A nanobody against a MobA-like NTP transferase domain-containing protein from Clostridium

Target sequence: MLIKKTAIILCGGKSSKGYKNKAFLRIGEKNFLDIIIEKISNFDEIIISCSNKKIFSNYSGISKIVEDDIQDIGPISGMYKSLNESRNSKVLMLSSDMPLVREEYIKKLGIYEFDEDALITFTNGSSQPLCGVYDKKVNNIIRSLIENKNYSVKELLKYISVRYIFPKESTFFRDVNNLEDYIDICSKSMQMKEIRNNSCFIVR

Starting nanobody: QVQLQESGGGLVQAGGSLRLSCAASGSVSRLAWNTWYRQAPGKQREWVATMLARGQKLYASSVEGRFTLSRDNAKNTVYLQMNSLKPEDTAVYYCNLDQDGKDYWGQGTQVTVSS

The site on the target spans strand residues Phe122, Val162 and Tyr164; loop residues Asn124, Gly125, Ser127, Ile160 and Phe166; and helical residues Lys154, Glu155, Leu157, Lys158 and Tyr159. It thus sets an aromatic patch beside a charged helix. Nanobody residues are numbered sequentially, without an antibody scheme. All structures and outcomes here are predictions from a model, and none has been checked by experiment.

Round 1. L31W enlarges the binder's Leu31, a CDR1 residue resting against target Lys158 and Tyr159. The substitution pushes predicted binding sharply downward. No reliable pose emerges, so new contacts cannot be read, but the indole may be too bulky for this spot. The starting design remains the running best.

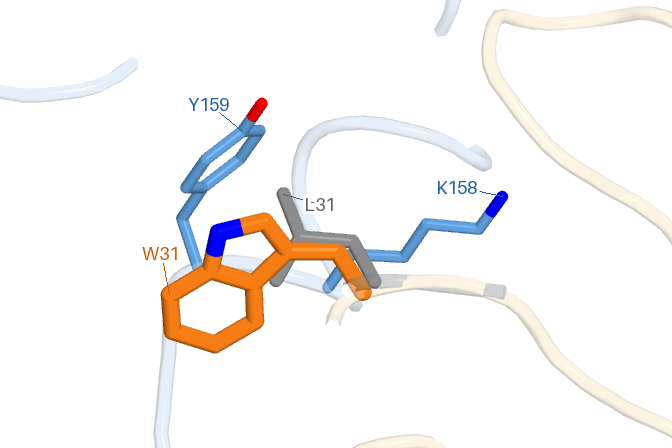
L31W beside target Lys158 and Tyr159, with the old side chain gray, the new one orange and target residues blue. These views use one predicted model apiece and draw its polar contacts as dashes; a bond that most other predictions lack is treated as absent in the text.

Round 2. T50S removes a methyl group from the binder's Thr50, in CDR2, which only grazes target Phe122. Under T50S, the interface is predicted to become stronger, and the substitution is kept. Serine grazes the same ring. Elsewhere, binder Trp33 loses its contact with target Leu157, and binder Asp100 no longer lies near the like charge of target Glu155. Reduced repulsion could help, though the local contacts do not explain the gain.

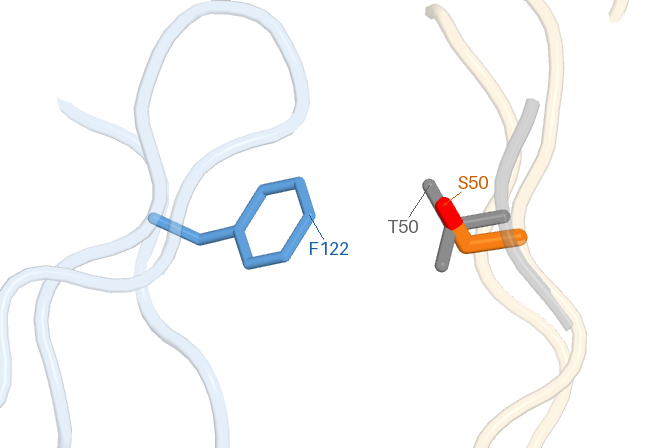
T50S beside target Phe122.

Round 3. D98E lengthens the binder's Asp98, in CDR3, which forms salt bridges with target Lys154 and Lys158, makes a backbone hydrogen bond with Lys158 and lies close to Glu155. In this variant, interaction with the target is expected to be favoured, and it becomes the running best. Of those contacts, glutamate retains only the Lys158 salt bridge and the proximity to Glu155, so they offer no clear reason for the improvement.

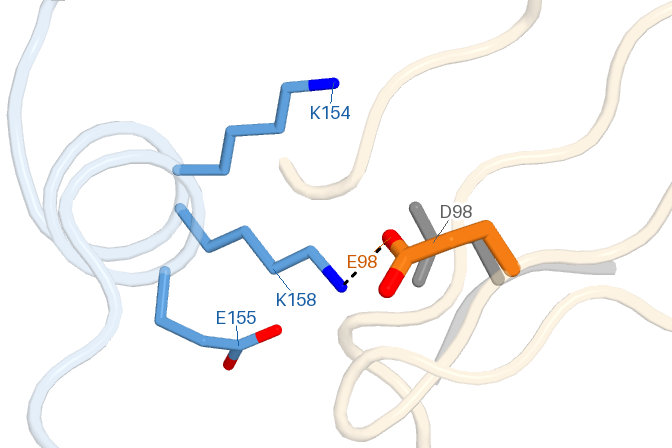
D98E with target Lys154, Glu155 and Lys158.

Round 4. L52M+D100R changes the binder's Leu52, in CDR2, which lies against target Tyr164, and Asp100, in CDR3, which started out near target Glu155. In the model, this binder outperforms the running best, and both substitutions are carried forward. Met52 reaches Phe122 as well as Tyr164, while Arg100 brushes Glu155 and Lys158. Binder Leu31 and Trp33 regain contact with target Lys158 and Leu157, respectively. Flexible methionine may fit the aromatic patch better, and arginine may suit the nearby glutamate, but their contributions cannot be separated.

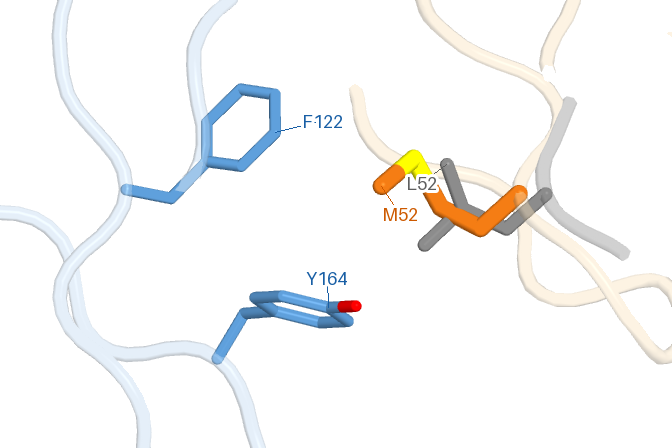
L52M with target Phe122 and Tyr164.

Round 5. E98D shortens the binder's Glu98, which pairs with target Lys158 near Glu155. It probably makes little difference to predicted binding, and Glu98 stays. Aspartate recovers the Lys154 salt bridge and the backbone hydrogen bond with no evident benefit. Either acid seems to serve in this background, so glutamate's earlier advantage may depend on its neighbours.

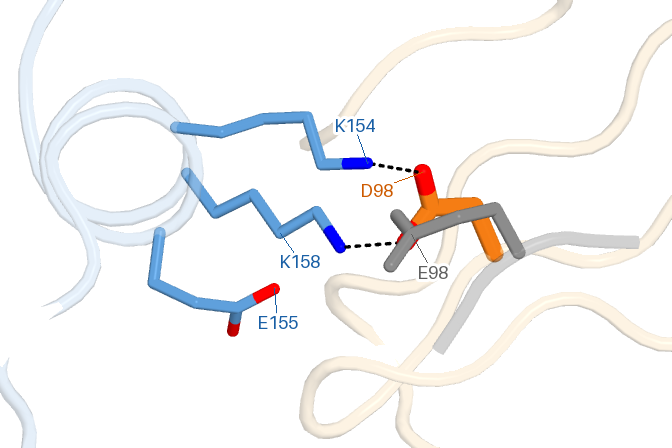
E98D with target Lys154, Glu155 and Lys158.

Round 6. W33E puts an acid in place of the binder's Trp33, a CDR1 residue spread across target Ser127, Lys154, Leu157 and Lys158. The modelled interaction is severely undermined, and tryptophan is retained. Glutamate touches only Lys158, and new contacts from binder Arg54 to target Lys158 and the Ile160 backbone do not compensate. Despite their charge, these lysines appear to need a broad ring against their hydrocarbon stems.

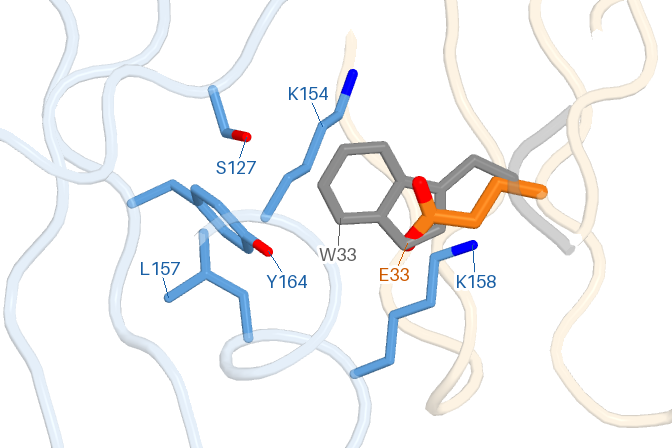
W33E with target Ser127, Lys154, Leu157, Lys158 and Tyr164.

Round 7. L58F introduces a ring at the binder's Leu58, in CDR2, which nestles among target Phe122, Tyr164 and Phe166. This pushes predicted binding downward and is not kept. Phenylalanine meets Tyr164 and Phe166 but misses Phe122, although binder Glu98 and Arg100 gain backbone hydrogen bonds with the target's helix. Branched leucine probably fits among the three rings better than a rigid, flat side chain does.

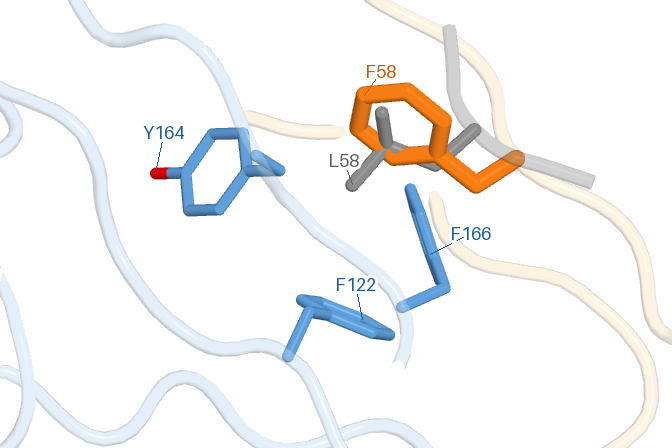
L58F among target Phe122, Tyr164 and Phe166.

Round 8. S50T restores the methyl group to the binder's Ser50, which skims target Phe122. Under S50T, the interface is expected to become much weaker, so serine stays. Threonine still skims Phe122, but binder Leu31 loses target Lys158, and binder Trp33 loses Lys154 and Leu157. The extra branch may disturb how CDR1 sits on the helix, an indirect effect consistent with the preference for serine in round 2.

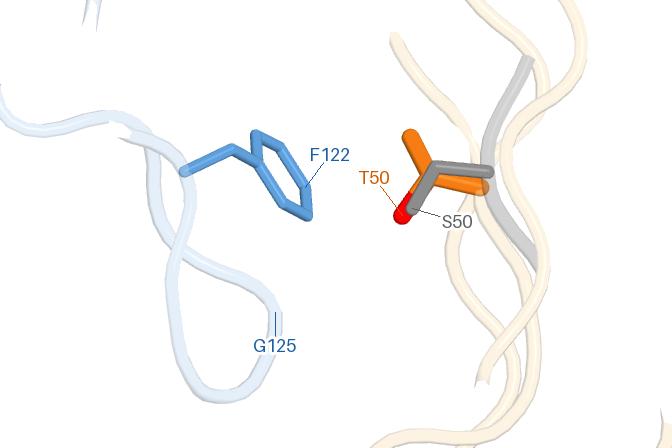
S50T near target Phe122 and Gly125.

Round 9. R54P replaces the binder's Arg54, a CDR2 residue now leaning on target Ile160. In this variant, interaction is predicted to be disfavoured, and the running best is unchanged. Proline makes no lasting contact with the target. It lacks arginine's reach and may also constrain the loop's backbone.

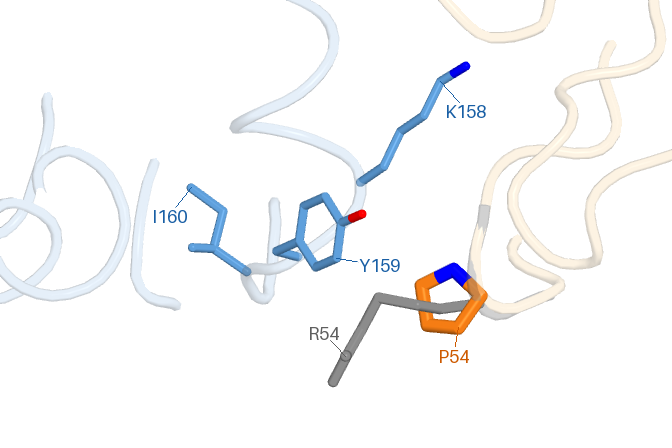
R54P near target Lys158, Tyr159 and Ile160.

Round 10. Q56R adds length and charge at the binder's Gln56, in CDR2, which hydrogen-bonds to the backbone of target Val162 and lies against Tyr164. The modelled binder falls far short of the running best and is set aside. Arginine keeps the hydrogen bond but leaves Tyr164. Binder Tyr37 picks up target Gly125, while binder Trp33 loses Lys154 and Leu157. Accommodating the longer side chain may shift the nanobody on the site.

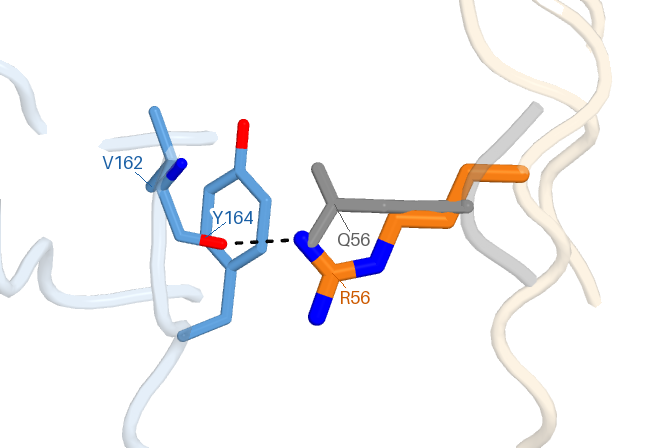
Q56R with target Val162 and Tyr164.

Round 11. L31F places a phenyl ring at the binder's Leu31, which contacts target Lys158 and Tyr159. It probably impairs binding, according to the model, and leucine stays. Phenylalanine loses Tyr159 and hardly reaches Lys158. Together with round 1, this suggests that large aromatic groups fit poorly here.

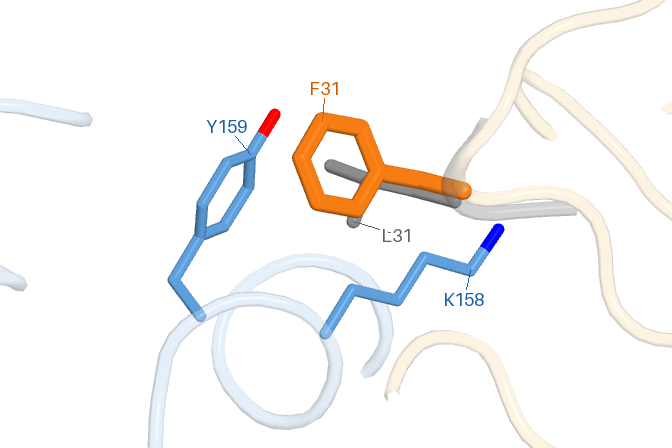
L31F beside target Lys158 and Tyr159.

Round 12. S50G removes the side chain of the binder's Ser50, and with it a light touch on target Phe122. The computed interaction is badly undermined, so the substitution is dropped. Glycine has no stable target contact, binder Met52 leaves Phe122 and Tyr164, and binder Leu31 leaves Lys158. Smaller is therefore not always better: serine may support CDR2 in a way that flexible glycine cannot.

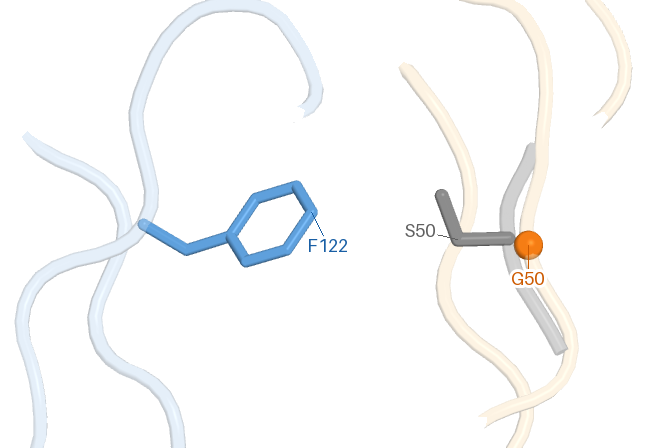
S50G beside target Phe122.

Round 13. E98W exchanges the binder's Glu98, the salt-bridge partner of target Lys158, for an indole. This pushes predicted binding steeply downward, and glutamate is kept. Tryptophan rests on Lys154, but the salt bridge disappears, as does the hydrogen bond from binder Gln56 to target Val162. Since both acids are tolerated, the lost charge is a likely cause, perhaps compounded by bulk.

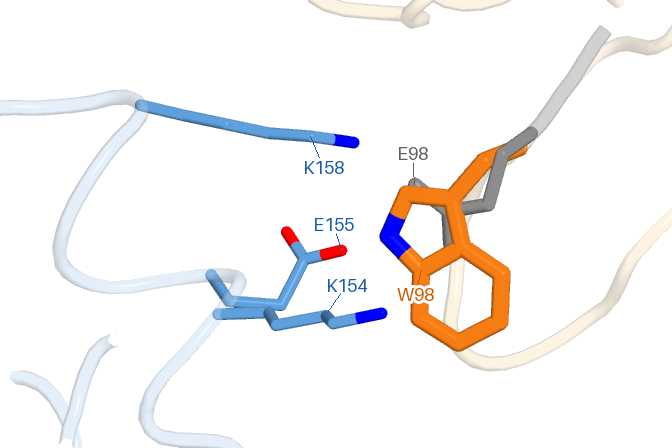
E98W with target Lys154, Glu155 and Lys158.

Round 14. S50E brings a longer, charged side chain to the binder's Ser50, at the edge of target Phe122. Under S50E, the interface is predicted to become far weaker, and serine again stays. The model finds no dependable pose. A carboxylate may be hard to accommodate beside the aromatic patch, at a position that seems sensitive even to a methyl group.

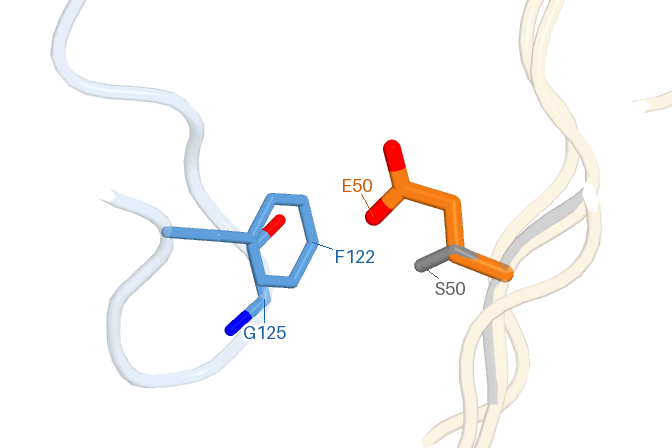
S50E laid onto the earlier design's pose, near target Phe122 and Gly125.

Round 15. A53Y enlarges the binder's Ala53, a CDR2 residue in contact with target Lys158. In this variant, interaction is expected to be strongly disfavoured, and alanine is retained. The pose is too uncertain to interpret, but tyrosine plausibly crowds a lysine already flanked by binder Leu31, Trp33 and Glu98.

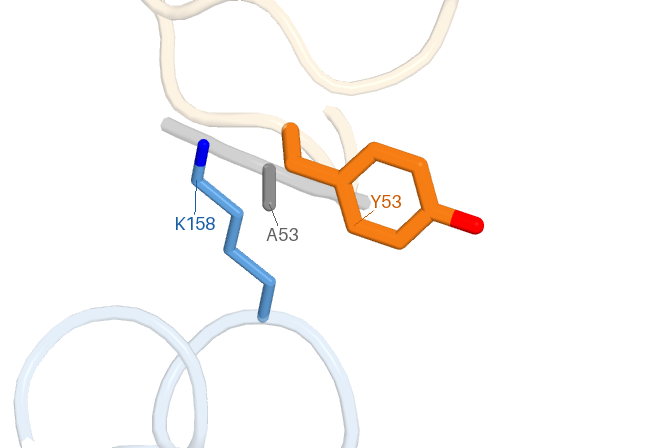
A53Y beside target Lys158.

The best design overall is that of round 4, carrying T50S+L52M+D98E+D100R. It has a confidently modelled interface and is predicted to bind far better than the starting nanobody.

Final nanobody: QVQLQESGGGLVQAGGSLRLSCAASGSVSRLAWNTWYRQAPGKQREWVASMMARGQKLYASSVEGRFTLSRDNAKNTVYLQMNSLKPEDTAVYYCNLEQRGKDYWGQGTQVTVSS

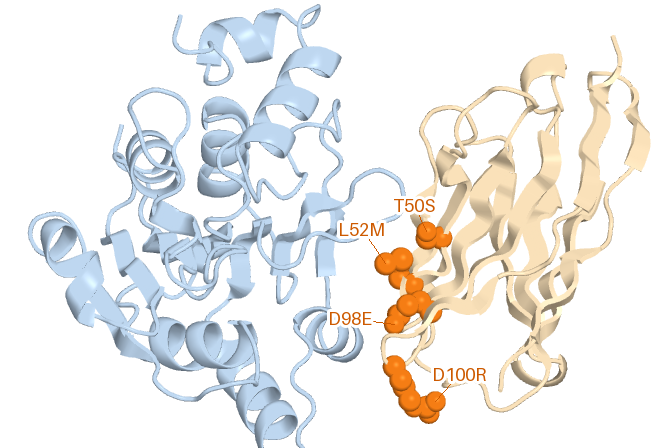
The final complex, with the target pale blue, the binder pale orange and side chains that differ from the start as orange spheres.

Against this target, the predictions favour a binder that covers both the helix and the aromatic patch. Around target Lys158, they favour binder Trp33 as a broad cover, Leu31 and Ala53 as modestly sized neighbours, and either acid at position 98. On target Phe122, Tyr164 and Phe166, they favour the aliphatic Leu58, accompanied by Met52, which was tested only together with Arg100. The framework's Trp47, never varied, also lies on Phe122 and Phe166 and on the Asn124–Gly125 loop.

In the binder's CDR2, the predictions also favour Gln56 against target Tyr164 and the Val162 backbone, Arg54 reaching target Ile160, and the small, polar Ser50, despite its scant direct contact. The binder substitutions to avoid are aromatic rings at 31, 53, 58 and 98, glutamate at 33, proline at 54, arginine at 56, and threonine, glycine or glutamate at 50.